Designing a minibinder for a Myxococcus DUF6968 protein

The target is a DUF6968 domain-containing protein from Myxococcus, possibly just one domain of it.

Target sequence: MARILVATRKYEWADGSGSIEVRWFKPVRSRRDYVCKYEVVGIGPSKLKADAVGVDSVQALWVAIDGARVLLEPIADELRFLGHPSLLLPRTFPFGFTEEAEARFVRAVDREMDRALRAHGDDPEAIREQERQAMLERRTRLLRLKEQRR

Starting binder: MLTKDEKIALEVLKRILEEFGENSENLKIIKRYKTNDEGKFTQIRVRNSDGREYLVKFNYGRFKIFIYS

Predicted structure:
Amino acid sequence: MARILVATRKYEWADGSGSIEVRWFKPVRSRRDYVCKYEVVGIGPSKLKADAVGVDSVQALWVAIDGARVLLEPIADELRFLGHPSLLLPRTFPFGFTEEAEARFVRAVDREMDRALRAHGDDPEAIREQERQAMLERRTRLLRLKEQRR
Amino acid sequence: MLTKDEKIALEVLKRILEEFGENSENLKIIKRYKTNDEGKFTQIRVRNSDGREYLVKFNYGRFKIFIYS
Repeated sequence: MARILVATRKYEWADGSGSIEVRWFKPVRSRRDYVCKYEVVGIGPSKLKADAVGVDSVQALWVAIDGARVLLEPIADELRFLGHPSLLLPRTFPFGFTEEAEARFVRAVDREMDRALRAHGDDPEAIREQERQAMLERRTRLLRLKEQRR
Repeated sequence: MLTKDEKIALEVLKRILEEFGENSENLKIIKRYKTNDEGKFTQIRVRNSDGREYLVKFNYGRFKIFIYS
């Protein structure tokens, strides 16, 4: 069955070398869930593809928007949307869409992650450092793909 | 039966629900997904005692959790 495109977002490379495009496809029902496929075109010769699931088409779409934000996060500083050095994709969270609710949610998640990890005998600072290094590796991989598109 | 990542994800979810005034009692995993947002996340659907469901994406090594309702 052909996928139906429902939304796009274009980003320009900060160095002026071109653009990339995020594409979201119509969520389709799969058993009792909905699946929203999405992809990024223009980083390298191949598309970066992913799926998001939700209880309905709205949740699947929200998760897909957040998923695209996560995919691009390693190179967000290399991209511009309408000149802004930010992806300008809304984060989704379960408790409303105000800036205050979002900030409170982010702080609460960070605090409770730290607490839970320490309670299980782990070191949250070491885990953050491991993730920072993994993010740098993902950034390097994506920028290599950009260089290879020539 | 629960993996370490699932245990931690449920602990975090419980405390977040408590902080935001949601029912956090009897959280049970009702479905596990093999969703590929880079293929690195434990993704589960969790139901509370009121029957309300949350979709949770969790990665211990990435220090990330995402909660959707």

Every structure and effect described here came from a computer model's prediction of the complex, not from a measurement.

The first mutant made three swaps in the binder: G to I at position 39, R to L at 45 and G to A at 61. The glycines had little or no target contact, while R45 formed a salt bridge with the target's D33 but sat near its positive R32. My read on the prediction: probably a gain in affinity. I39 packed against the target's R138 and L45 against its V55. Added nonpolar contact and less charge repulsion may both have helped. This became the template, the design on which further swaps were made.

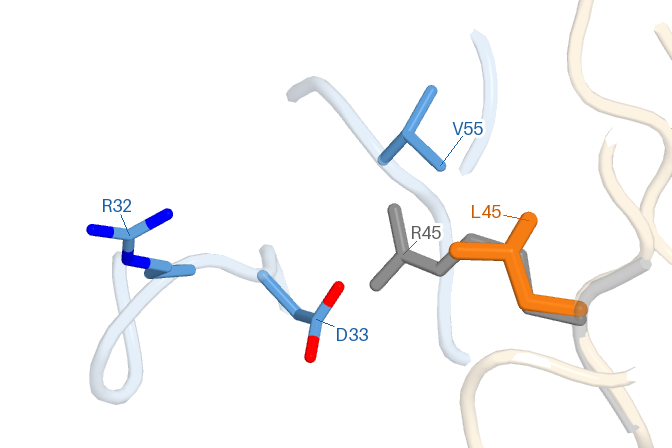
R to L at binder position 45, with the old side chain gray, the new one orange, and target residues R32, D33 and V55 blue. Throughout, dashed lines are the polar contacts of just the one model drawn; only those that persist from model to model count as bonds in the text.

Next came I to V at position 39 and Y to V at 68. I39 had rested on the target's R138, and Y68 on its V63 and D66, hydrogen bonding to the latter. Following these swaps, the binder was predicted to bind more strongly. V39 reached the target's V70 as well as R138, and V68 settled on its V55. The smaller side chains perhaps seated better, though neither was tested alone. This was the new template.

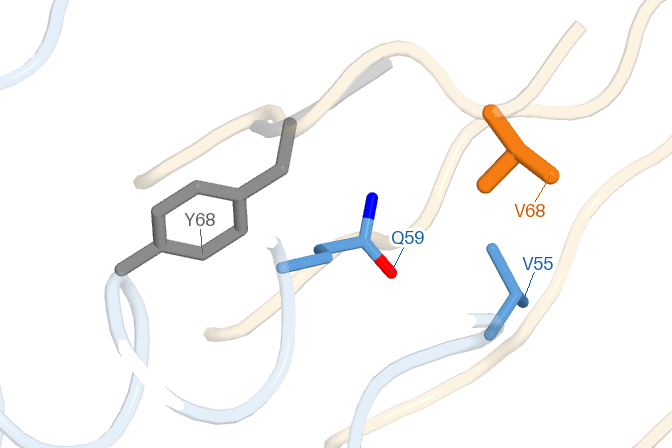
Y to V at position 68 near target V55 and Q59, with the old binder laid onto the new pose.

Another mutant combined K to E at position 31 with F to Y at 41. K31 had paired with the target's D33, and F41 had touched its V70. These swaps sharply reduced predicted binding and were dropped. E31 lay against the target's H84, and Y41 had no steady partner. Reversing a charge beside an aspartate was a plausible cost, but the added hydroxyl could also have mattered.

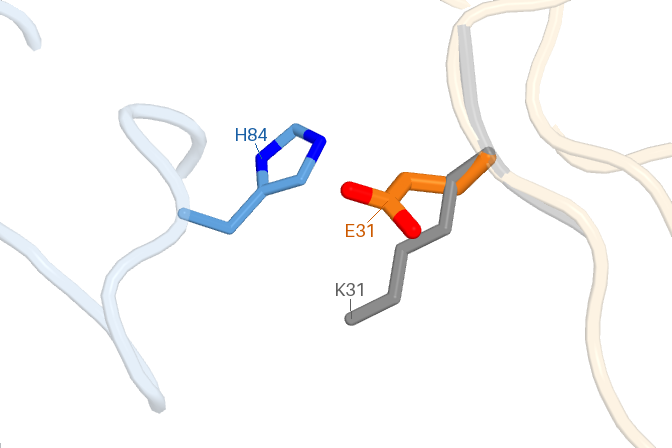
K to E at position 31 near target H84, with the old binder laid onto the new pose.

N to K at position 36 came with V to M at 68. N36 had hydrogen bonded to the target's D51, including its backbone, and V68 had touched its V55. In simulations, this variant was predicted to bind less favorably than the template, which stayed. K36 kept only a backbone hydrogen bond, while M68 additionally reached the target's Q59. Losing asparagine's close polar fit may have outweighed that extra contact.

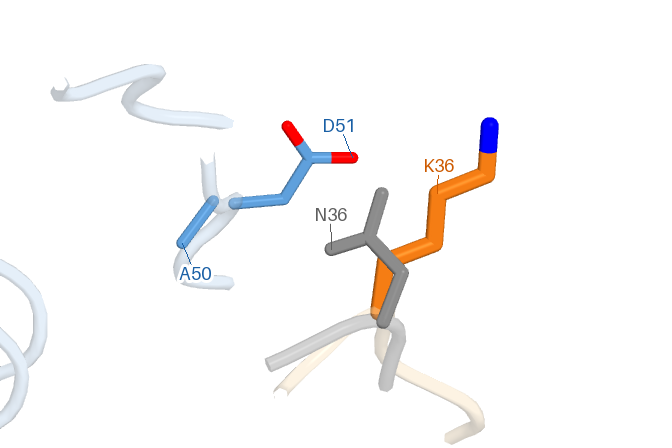
N to K at position 36, with target A50 and D51.

The next swaps were I to M at position 30, E to D at 38 and A to K at 61. I30 had no regular partner, E38 touched the target's L71 and paired with its R141, and A61 rested on its E131. My read on the model: probably a large loss in predicted affinity, so the template stood. No reliable complex emerged, leaving the cause unclear.

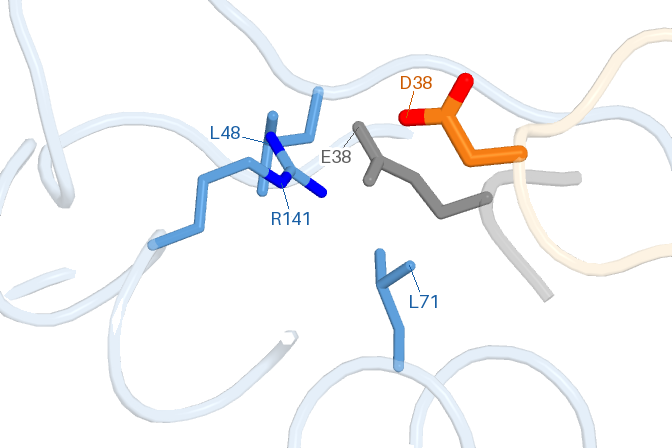
E to D at position 38, laid onto the template's pose near target L48, L71 and R141.

K to H at position 64 was tried alone, on a strand where the lysine only grazed the target's D66 and T92. Following this swap, predicted binding was much weaker, and the lysine stayed. H64 brushed the same residues plus the target's R69. The contacts did not explain so large a drop, though lysine's positive charge may have suited the nearby aspartate.

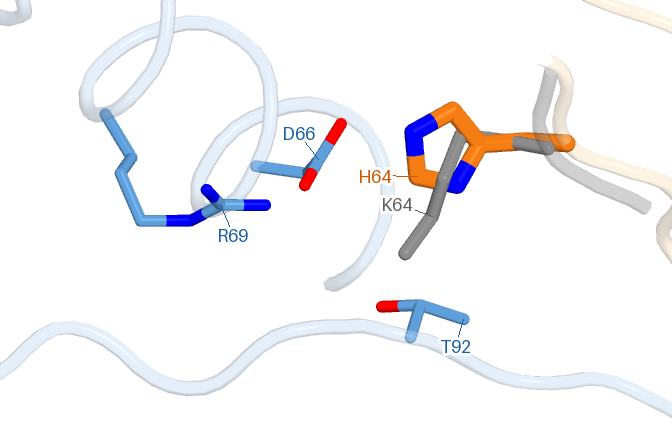
K to H at position 64, with target D66, R69 and T92.

Then came E to M at position 11, V to M at 39 and Q to L at 43. E11 had hydrogen bonded to the target's H120, Q43 had done so to its V53 backbone, and V39 had packed on its V70 and R138. Together the swaps greatly reduced modelled binding and were discarded. M39 kept valine's partners and M11 lay on the target's A116 and H120, but both hydrogen bonds vanished. Greasy side chains probably could not make up for them.

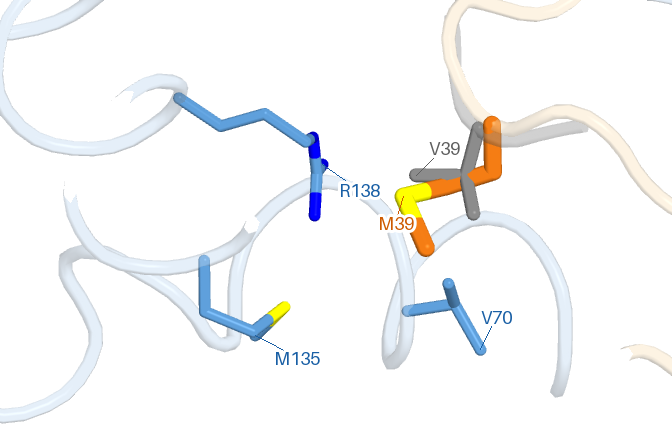
V to M at position 39, with target V70, M135 and R138.

I to L at position 65 changed a strand residue that leaned on the target's F105. In simulations, this variant was predicted to bind more favorably than the template, and it took the template's place. L65 touched the target's P94 and F95 as well as F105. Leucine is the same size as isoleucine but branches farther from the backbone, which likely fitted this hydrophobic patch better. Nearby, the binder's R62 gained a salt bridge with the target's E131.

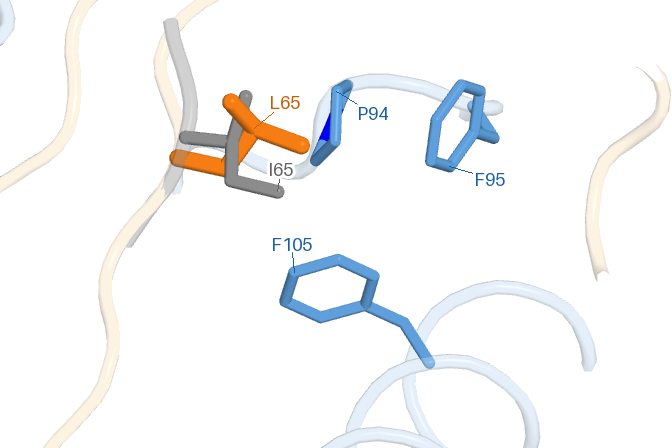
I to L at position 65, with target P94, F95 and F105.

E to P at position 22 was paired with K to H at 64. E22 had touched the target's F95, and K64 now formed a salt bridge with its D66. My read on this prediction: probably a large loss in affinity, leaving the template unchanged. P22 made no lasting contact, and H64 traded the salt bridge for a hydrogen bond. Histidine's earlier result made it a suspect, although proline may have contributed.

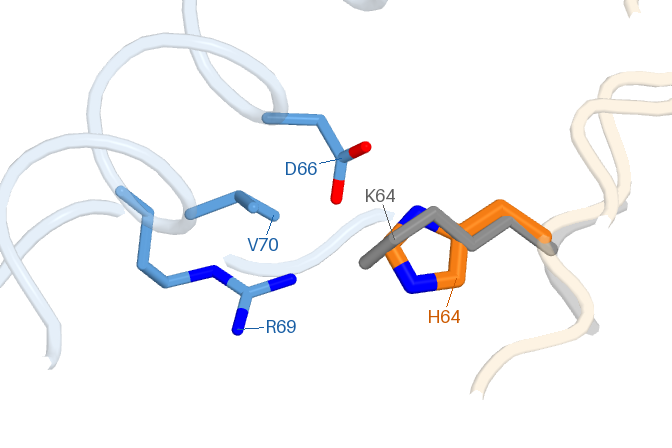
K to H at position 64, with target D66, R69 and V70.

The following mutant carried V to A at position 12, L to I at 17 and K to L at 64. V12 had packed on the target's E112 and M113, L17 had skimmed its F95, and K64 had paired with its D66. After these swaps, the binder was expected to bind far more weakly, and none was kept. The model could not place it with confidence. Reduced packing and a missing charge were both possible causes.

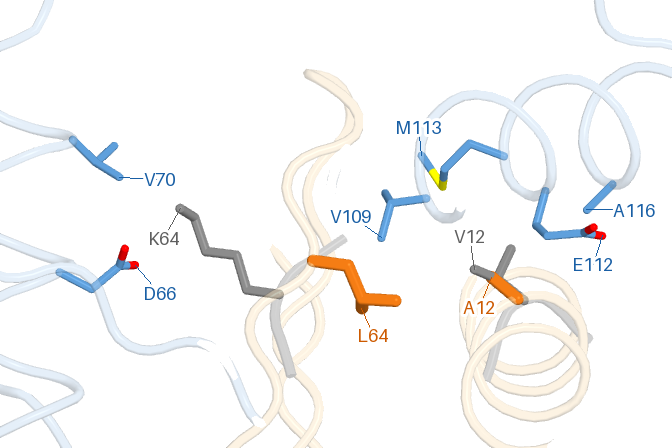
V to A at position 12 and K to L at 64, laid onto the template's pose near target D66, V70, E112 and M113.

I to E at position 16 went in with L to V at 45. I16 had nestled against the target's F105, A108, V109 and E112, and L45 against its V55. The pair severely reduced predicted binding and was set aside. There was no trustworthy pose to inspect, but a negative charge among hydrophobic residues and beside another glutamate seemed the likelier problem.

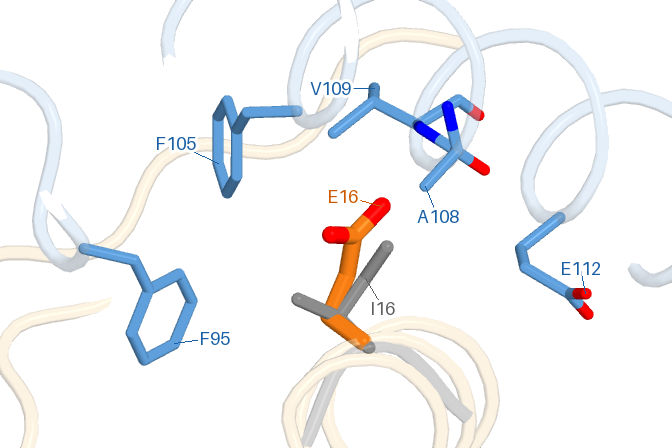
I to E at position 16, laid onto the template's pose near target F105, A108, V109 and E112.

F to V at position 66 replaced a ring lying across the target's Q59, V63 and D66. This variant's computed binding was far less favorable than the template's, so phenylalanine remained. V66 made only glancing contact with the target's V63 and T92, and the binder's V68 lost hold of the target's V55. Valine was apparently too small to cover this stretch of helix.

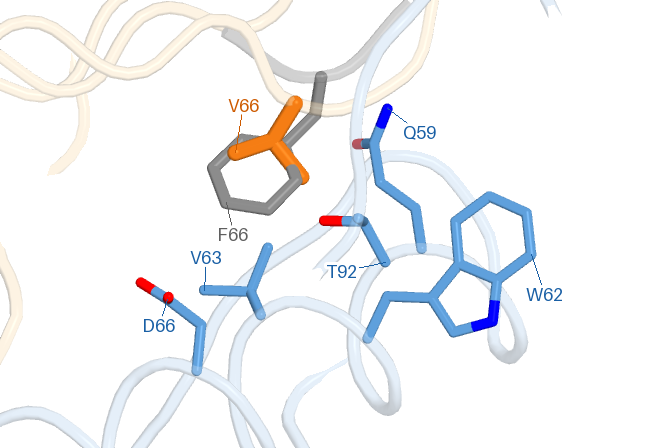
F to V at position 66, with target Q59, W62, V63, D66 and T92.

E to I at position 22 altered the loop residue resting on the target's F95. My read on the computed result: probably no real difference, and the template kept its glutamate. I22 touched the same ring, suggesting that this contact did not depend on charge.

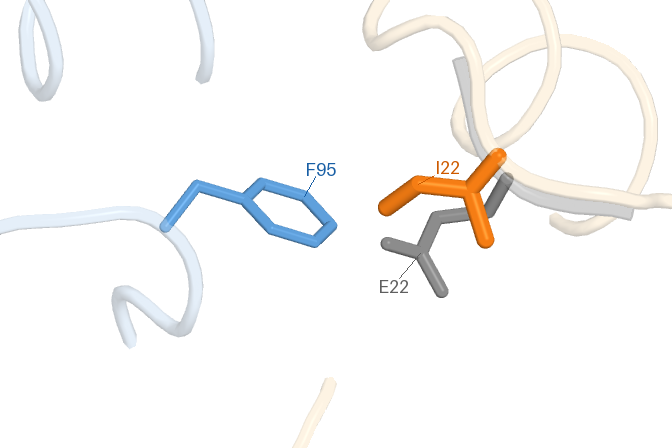
E to I at position 22, with target F95.

Another trio was K to L at position 7, V to Q at 39 and V to W at 68. K7 had brushed the target's H120, V39 had touched its V70 and R138, and V68 its V55. Following these swaps, modelled binding was much weaker, so they were not adopted. L7 packed on the target's H120 and W68 added its Q59, while Q39 lost R138. Polarity at 39 or bulk at 68 may have hurt.

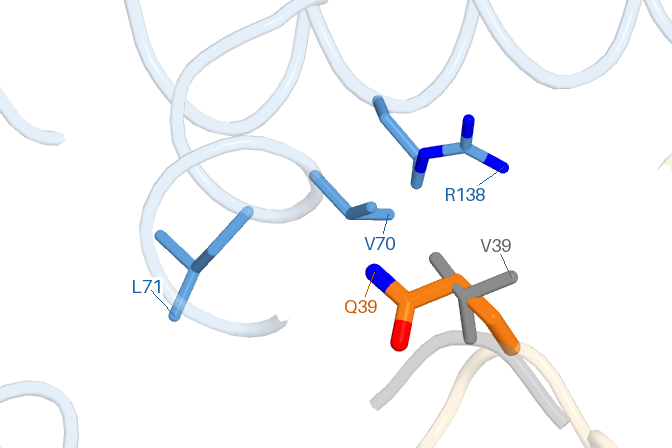
V to Q at position 39, with target V70, L71 and R138.

V to H at position 12 changed only the helix residue tucked against the target's E112 and M113. This swap drastically reduced predicted binding, and valine stayed. No convincing pose was found. A larger, polar ring probably did not fit between the two helices.

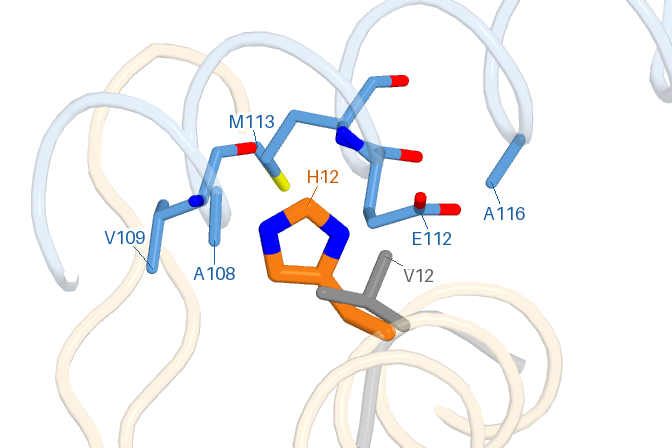
V to H at position 12, laid onto the template's pose near target V109, E112, M113 and A116.

E to L at position 11, L to G at 17 and K to R at 57 came together. E11 had hydrogen bonded to the target's H120, while L17 and K57 lightly touched its F95 and V63, respectively. In simulations, this variant was predicted to bind far less favorably than the template, and it was dropped. Its placement was uncertain. Leucine could not supply the hydrogen bond, and glycine may have loosened the binder's helix.

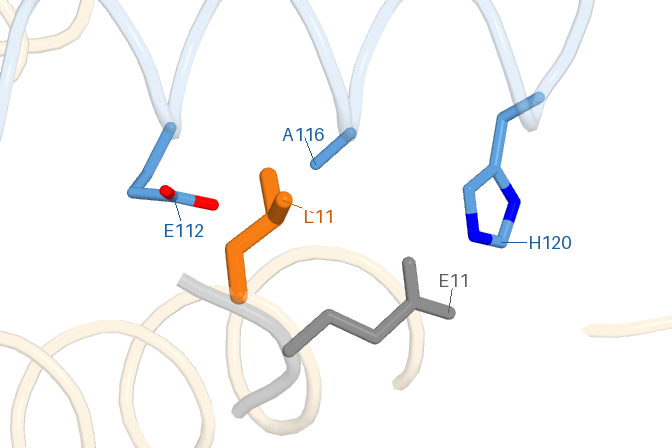
E to L at position 11, laid onto the template's pose near target E112, A116 and H120.

R to W at position 15 accompanied L to T at 17. R15 had lain on the target's E112, near its positive R115, and L17 at the edge of its F95. My read on the model: probably a large loss in predicted affinity, so the template held. Again no dependable complex appeared. Every mutant replacing L17 fared this way, hinting at a role in the binder's fold, but each carried other swaps.

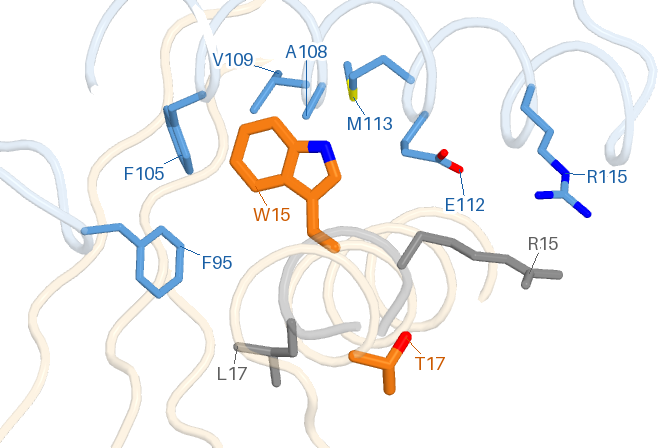
R to W at position 15 and L to T at 17, laid onto the template's pose near target F95, E112 and R115.

The best design overall was the template carrying V39, L45, A61, L65 and V68. It had a confidently modelled interface and was predicted to bind far better than the starting binder.

Final binder: MLTKDEKIALEVLKRILEEFGENSENLKIIKRYKTNDEVKFTQILVRNSDGREYLVKFNYARFKLFIVS

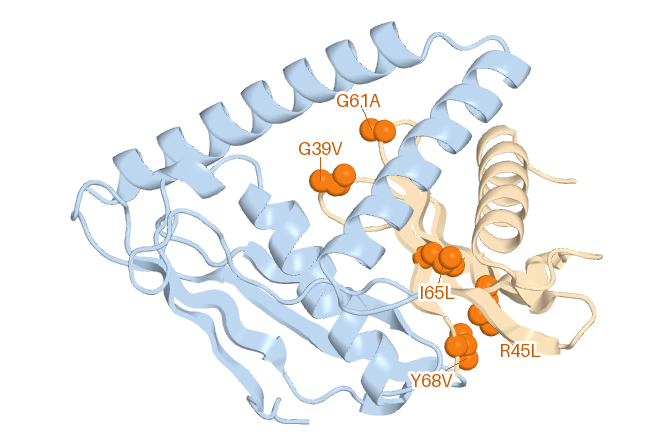
The final complex, with the target pale blue, the binder pale orange and the changed side chains as orange spheres.

For this target, the predictions favored a closely fitted hydrophobic center. The binder's V12, I16 and F20 lined the target's helix between R104 and M113, and its F63, L65 and I67 covered the target's P94, F95, F105, V109 and M113. Single swaps gave the clearest preferences: valine over histidine at 12, leucine over isoleucine at 65, a large ring over valine at 66, and lysine over histidine at 64, facing the target's D66.

With less certainty, the predictions favored valines at binder positions 39 and 68, leucine at 45, and polar partners around the rim: the binder's E11 for the target's H120, K31 for D33, E38 for R141 and Q43 for the V53 backbone. They argued against putting a charge at 16, trading those polar partners for greasy residues, or disturbing L17 just because it hardly touched the target.